Scientist: Our target is the twitching motility protein PilT from Bacteroidota, and the site is a mostly helical surface with both acidic and hydrophobic side chains. The binder is a nanobody, numbered sequentially along its chain.

Target sequence: MSHAFVDTNILIDLIADRKPFSRFAVELFEKAETNTVKLYTSSHSFATTHYLMKKYTGEKELRALLSDLLYFITIIPVDLNVIQKSLRSSYKDFEDAIQIMAAQSVSKISYLITRNIKDFRDCPIEVVAPDEFCSRVK

Starting nanobody: EVQLVESGGGLVQPGGSLRLSCAASGFTFSQYFMSWVRQAPGKGLEWIGRILKDGTTTYNPSLKSLVTISRDNSKNTLYLQMNSLRAEDTATYYCARLIMRLFPFGYWGQGTTVTVSS

A model of the two together, with the target as the first chain:
Amino acid sequence: MSHAFVDTNILIDLIADRKPFSRFAVELFEKAETNTVKLYTSSHSFATTHYLMKKYTGEKELRALLSDLLYFITIIPVDLNVIQKSLRSSYKDFEDAIQIMAAQSVSKISYLITRNIKDFRDCPIEVVAPDEFCSRVK
Amino acid sequence: EVQLVESGGGLVQPGGSLRLSCAASGFTFSQYFMSWVRQAPGKGLEWIGRILKDGTTTYNPSLKSLVTISRDNSKNTLYLQMNSLRAEDTATYYCARLIMRLFPFGYWGQGTTVTVSS
Repeated sequence: MSHAFVDTNILIDLIADRKPFSRFAVELFEKAETNTVKLYTSSHSFATTHYLMKKYTGEKELRALLSDLLYFITIIPVDLNVIQKSLRSSYKDFEDAIQIMAAQSVSKISYLITRNIKDFRDCPIEVVAPDEFCSRVK
Repeated sequence: EVQLVESGGGLVQPGGSLRLSCAASGFTFSQYFMSWVRQAPGKGLEWIGRILKDGTTTYNPSLKSLVTISRDNSKNTLYLQMNSLRAEDTATYYCARLIMRLFPFGYWGQGTTVTVSS
């Protein structure tokens, strides 16, 4: 069973129905539902998802959707160690650094799933688009 | 192909009870969350609730006292028990395989109509 970290933008693709990408996010989460893959994100990524979506979705409905998400995805805490490693890193985008360091804190994680491959090119974990990842793990 | 077929709808008096069934085929039923959704005439879709693979249920808070969702994985069947029915519960009731509450991405049955009337 593959273990994969999911970028914030994939969560937004799913929740906001961002076409054409939302169908790949849906397929990914269906594979988590059937225990084909195990999905992770960071506690920071989860909070950022709420922040970005709150202006488009009522608070009650958004929290219901985010609560549902927890059945499919495991939250990695962003602790002091993750923050310190992120601050010391050379990644230009600090939020991407947090995601990379959170993913590295779980030894079983072998993939980072994102549409923004170039933003993660120096990541030691294999970076893959959601549609490519789903085609590999059939 | 995924197929979901609802049954058990009909005319019922206010205060009555009704049990709906949904026969599932074309997928490994026991591996999926299953949902019930309804649509009253002229209204939008209203999510009723969901049952997880292990039988744990989550309900729309406004409906949780009126409904019970169950499943029988050996029969590939989803159930909705409705009690103390009111005229506003008149709707078409759909069995759905949904990811979360994302209606456009779901697999849907054709629905069964429940009419609550004297």

Colleague: Every structure and binding effect here is computed, and none is measured. Each design is compared with the parent, the best one so far.

Scientist: Should Arg101 to Trp, in the binder's CDR3, be considered a gain-of-binding substitution?

Colleague: No, it is predicted to lose binding. Arg101 forms a salt bridge with target Asp68, which a neutral indole cannot do. The modelled complex is too uncertain to say where Trp sits.

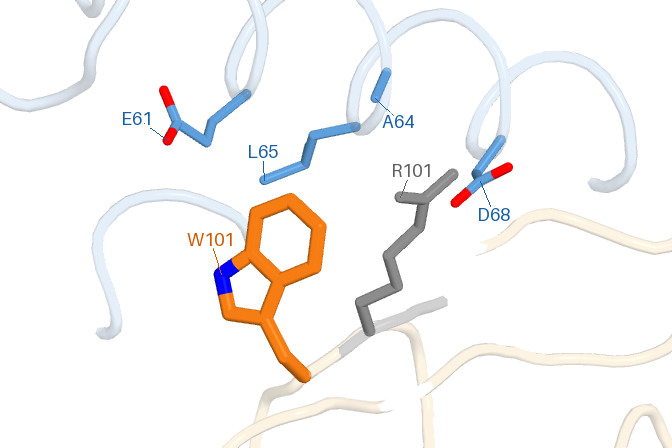
Arg101 to Trp near target Ala64, Leu65 and Asp68, with the old side chain gray, the new one orange and target residues blue. Here and below, any dashes link polar atoms that lie close in one sampled model; the description keeps to bonds found in a majority of the models.

Scientist: True or false: Phe33 to Ser in CDR1, together with Thr58 to Asp in CDR2, would favor binding.

Colleague: True in the prediction, so both carry forward. Ser33 gives up packing against target Glu33, Tyr71 and Phe72, but keeps the backbone hydrogen bond to Glu33 and adds another hydrogen bond to it. Thr58 only grazes target Tyr71, while Asp58 lies near the like-charged target Asp68. Binder Arg101 also gains a backbone hydrogen bond to Asp68. Neither substitution can take the credit alone.

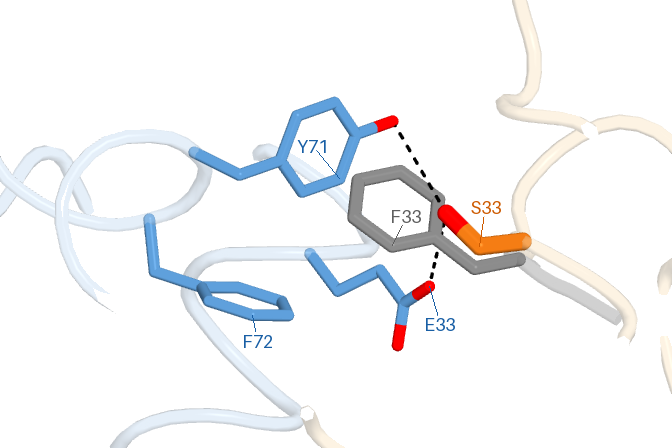
Phe33 to Ser beside target Glu33, Tyr71 and Phe72.

Scientist: Rank Arg101 to Met against this parent: which binds more strongly?

Colleague: The parent is predicted to. Met is long but uncharged and merely brushes target Asp68, losing both the salt bridge and the backbone hydrogen bond. Binder Met100 also leaves target Leu65. Length alone seems insufficient.

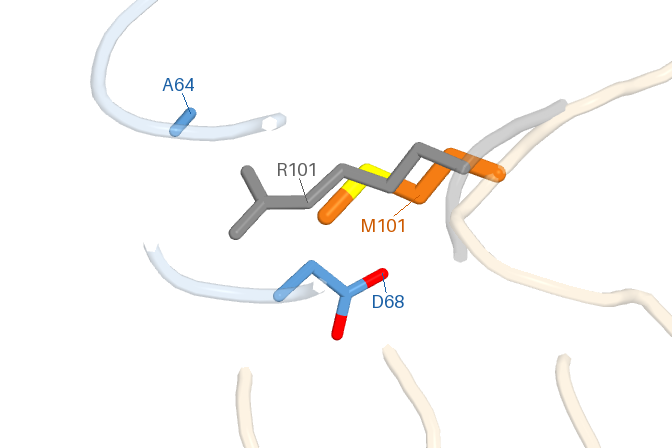
Arg101 to Met beside target Ala64 and Asp68.

Scientist: What happens to binding if we go with Arg50 to Lys in CDR2?

Colleague: Predicted binding gets weaker. Lys keeps the salt bridge to target Asp68 and adds packing against target Tyr71, so the contacts don't explain the loss.

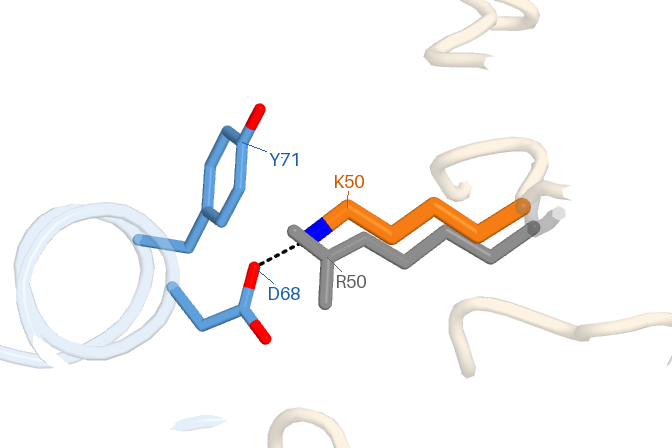
Arg50 to Lys beside target Asp68 and Tyr71.

Scientist: Does Lys53 to Ala, also in CDR2, count as a gain?

Colleague: No, modelled binding is about the same, and the parent stays. A hydrogen bond to the backbone of target Glu33 disappears and Ala makes no consistent contact, while binder Ile99 picks up target Val26. That bond looks dispensable.

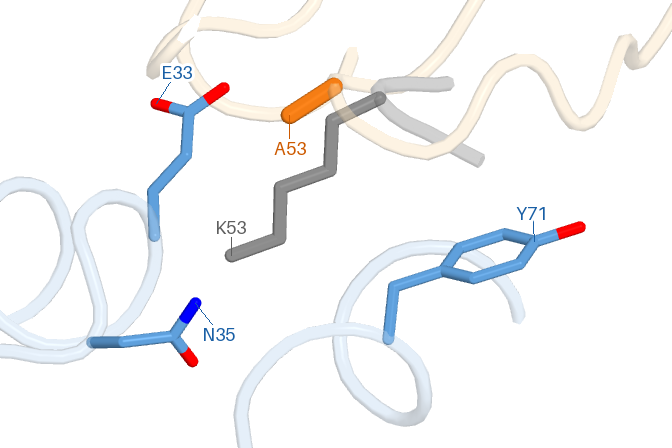
Lys53 to Ala near target Glu33, Asn35 and Tyr71.

Scientist: True or false: Ser33 to Lys would favor binding.

Colleague: False; it is expected to disfavor binding. Despite its opposite charge, Lys loses serine's hydrogen bonds to target Glu33 and only skims that residue and Phe72. Binder Leu52 and Met100 also lose target Tyr71 and Phe72, respectively. A flexible, charged side chain may fit poorly beside those rings.

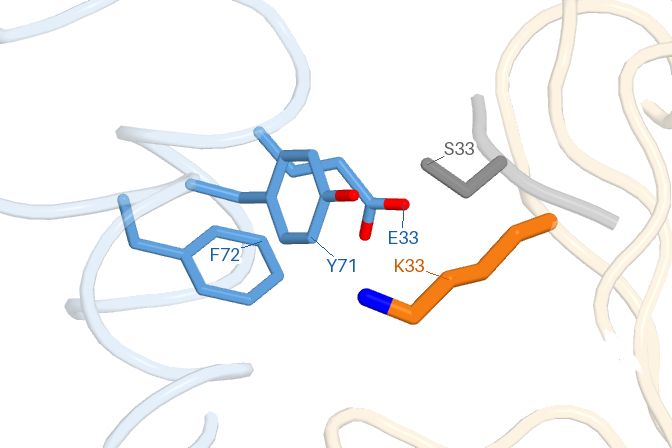
Ser33 to Lys beside target Glu33, Tyr71 and Phe72.

Scientist: Which binds more strongly, Phe105 to Ile in CDR3 or the parent?

Colleague: The variant is predicted to be stronger and becomes the parent. Ile keeps the packing against target Ser22 and Val26 and trades Asp17 for Arg23. Its neighbors adjust: binder Phe103 replaces Leu102 against target Leu14, and binder Met100 swaps target Phe72 for Ile15. A smaller aliphatic side chain may let the loop settle better.

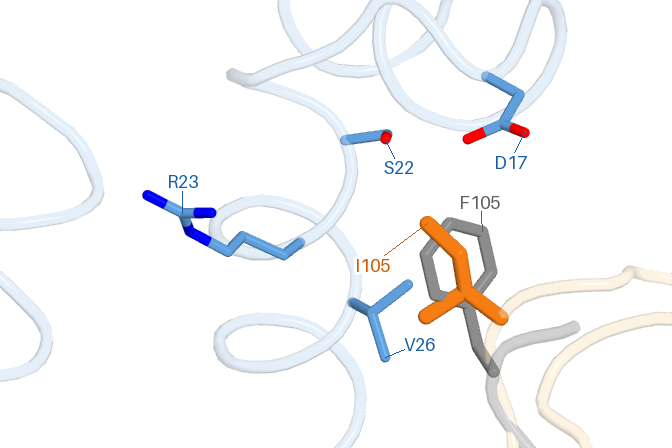
Phe105 to Ile among target Asp17, Ser22, Arg23 and Val26.

Scientist: What happens with Ile99 to Phe, in the same loop?

Colleague: Predicted binding gets much weaker. Ile99 nestles against target Phe29, Glu30 and Phe72, whereas the Phe design has no reliable placement. The ring is probably the wrong size or shape for that space.

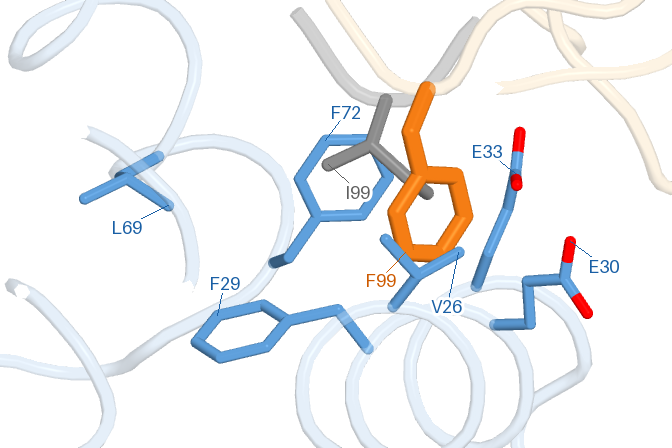
Ile99 to Phe near target Phe29, Glu30 and Phe72.

Scientist: Should Tyr32 to Arg in CDR1, combined with Arg50 to Phe, be considered a gain?

Colleague: No, the computed loss is large. Tyr32 rests against target Glu33 and Thr34, while Arg32 forms salt bridges with target Glu30 and Glu33. But Phe50 exchanges the Asp68 salt bridge for packing against target Tyr71, and binder Met100 loses target Ile15 and Leu65. This pair alone cannot apportion the blame.

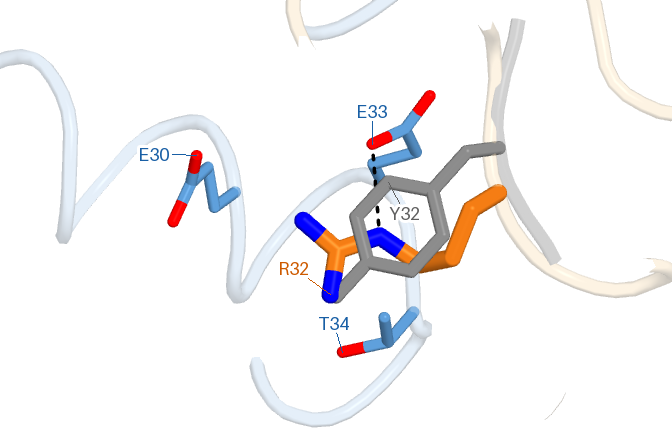
Tyr32 to Arg beside target Glu30, Glu33 and Thr34.

Scientist: True or false: Arg50 to Phe by itself would favor binding.

Colleague: False; it is predicted to disfavor binding strongly. Here Arg50 both packs against target Asp68 and pairs with its charge, and with Phe no dependable arrangement emerges. This substitution could therefore account for the previous loss, leaving Arg32's effect unknown.

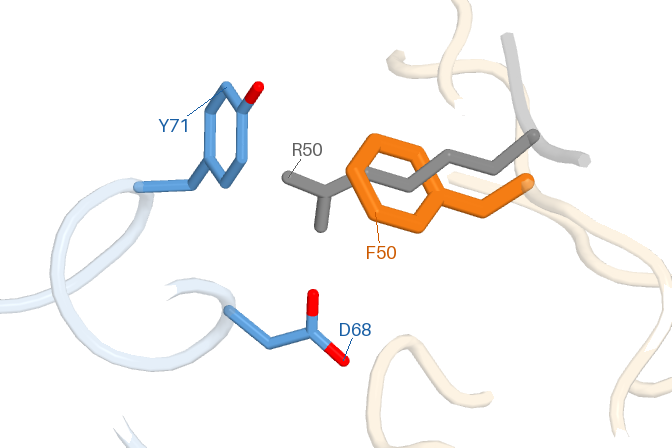
Arg50 to Phe beside target Asp68 and Tyr71.

Scientist: How does Phe103 to Gln, in CDR3, rank against the parent?

Colleague: The variant appears stronger in the prediction, and it carries forward. Phe lies against target Leu14, Asp17 and Val26, while Gln only grazes Leu14 and Val26. Binder Pro104 now meets Asp17, and binder Arg50 hydrogen-bonds to the backbone of target Asp68. The benefit may be indirect, through a repositioned loop.

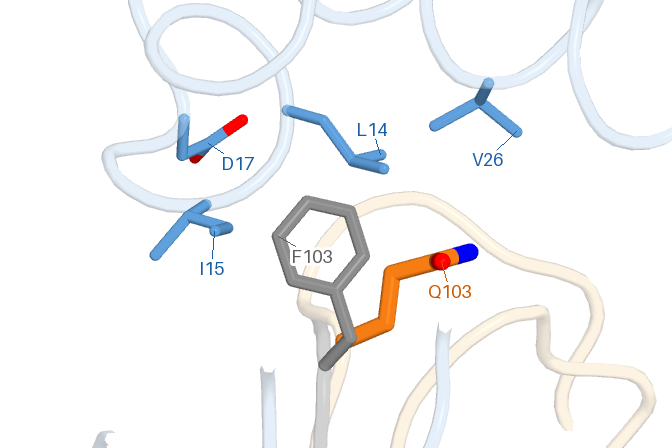
Phe103 to Gln near target Leu14, Ile15, Asp17 and Val26.

Scientist: What if we now go with Arg50 to Ile?

Colleague: Predicted binding is roughly unchanged, so Arg stays. Ile loses the bond to target Asp68's backbone and scarcely reaches target Tyr71, but binder Asp58 gains a hydrogen bond to Tyr71. In this parent Arg50 has no salt bridge to lose, which may explain the tolerance. Given the Lys and Phe results, shape and context seem to matter beyond charge.

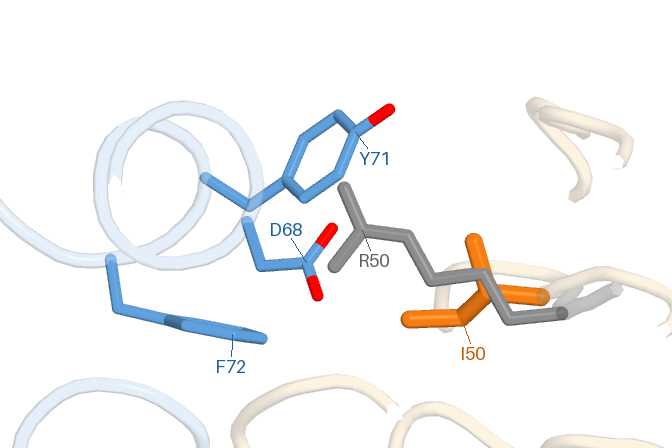
Arg50 to Ile near target Asp68, Tyr71 and Phe72.

Scientist: Is Ile105 to Leu a gain-of-binding substitution?

Colleague: No, it is computed to be neutral, and Ile stays. Both touch target Ser22 and Val26, with Leu reaching Arg23 instead of Asp17. Either medium-sized aliphatic side chain seems to serve.

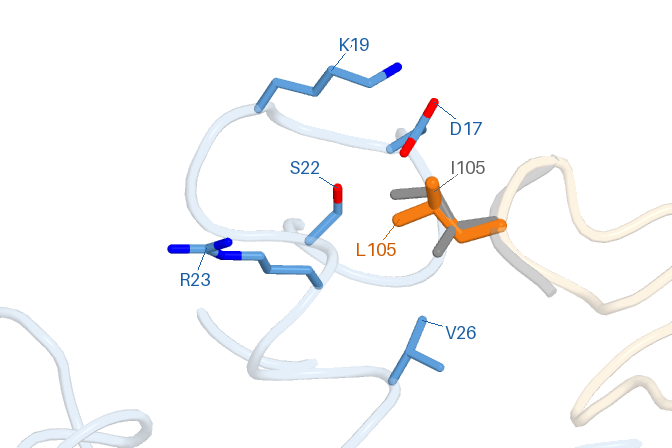
Ile105 to Leu among target Asp17, Ser22, Arg23 and Val26.

Scientist: True or false: Arg101 to Ala would favor binding.

Colleague: False; predicted binding falls sharply. Ala keeps the backbone hydrogen bond to target Asp68 but loses the salt bridge and the packing against Ala64 and Asp68. Binder Arg50 and Met100 lose contacts with Asp68 too, and new ones from binder Leu102 and Gln103 don't compensate. Alongside Trp and Met, this suggests a need for arginine's charge and reach.

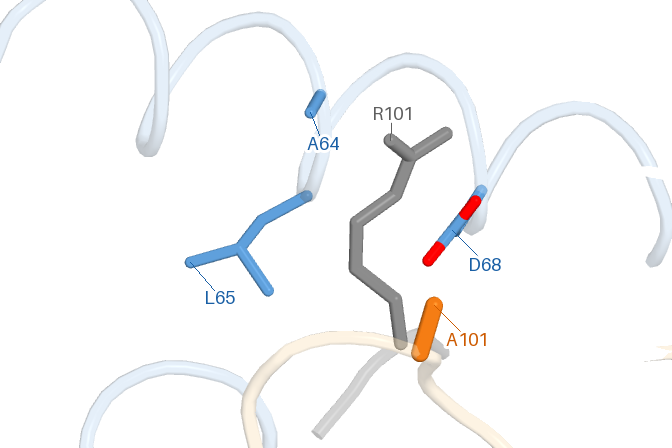
Arg101 to Ala beside target Ala64, Leu65 and Asp68.

Scientist: Rank Ile99 to His against the parent.

Colleague: The parent is expected to bind far more strongly. Ile sits against target Phe29, Glu30 and Phe72, while His yields no trustworthy complex. As with Phe, a flat ring seems a poor substitute for a branched side chain, and burying its polar atoms may add a cost.

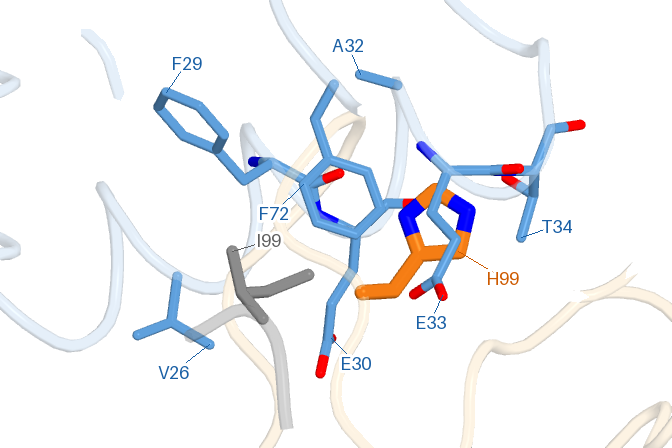
Ile99 to His, laid onto the parent's pose, near target Phe29, Glu30 and Phe72.

Scientist: What happens to binding with Ser33 to Phe?

Colleague: It improves in the prediction, and Phe is kept. It gives up one hydrogen bond to target Glu33, retains the backbone one, and packs against target Glu33, Tyr71 and Phe72. Binder Asp58 also gains a hydrogen bond to Tyr71. Aromatic packing seems worth more here than serine's extra bond. That hints that Asp58 drove the earlier paired gain, though the surrounding sequence has changed since.

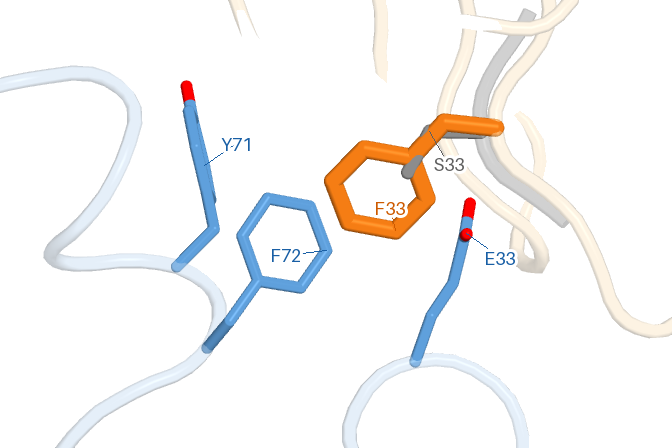
Ser33 to Phe beside target Glu33, Tyr71 and Phe72.

Scientist: Which design ranks highest overall?

Colleague: That last one, predicted to bind far better than the start, with a confidently modelled interface. Its net substitutions are Thr58 to Asp, Phe103 to Gln and Phe105 to Ile.

Final sequence: EVQLVESGGGLVQPGGSLRLSCAASGFTFSQYFMSWVRQAPGKGLEWIGRILKDGTTDYNPSLKSLVTISRDNSKNTLYLQMNSLRAEDTATYYCARLIMRLQPIGYWGQGTTVTVSS

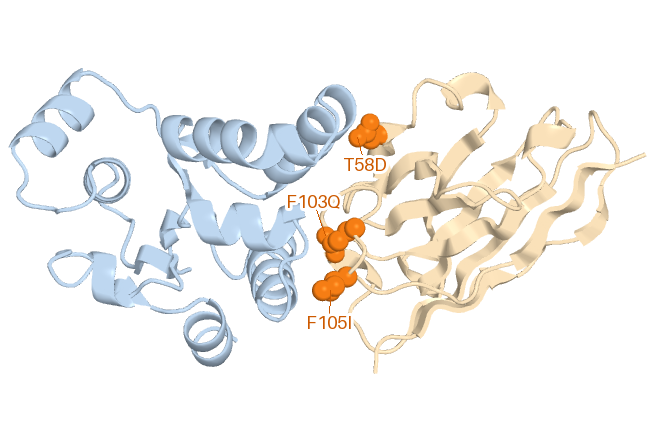
The final complex, with the target pale blue, the binder pale orange and side chains that differ from the start as orange spheres.

Scientist: So what does this target want from a binder?

Colleague: The predictions favor a CDR3 anchored by Arg101, pairing with target Asp68, and by branched, hydrophobic Ile99 against target Phe29 and Phe72. They prefer an aromatic ring at binder position 33 beside target Tyr71 and Phe72, Ile or Leu at 105, and Gln over Phe at 103. Binder Met100 covers a leucine-rich patch and Arg97 pairs with target Glu30, though neither is varied. Binder Lys53 looks replaceable, and Arg50 can give way to Ile in at least one context.

They disfavor rings at binder position 99, uncharged replacements at 101, Lys at 33, and Lys or Phe at 50. An acidic neighbor on the target is not reason enough to add a positive charge; the side chain apparently has to fit as well.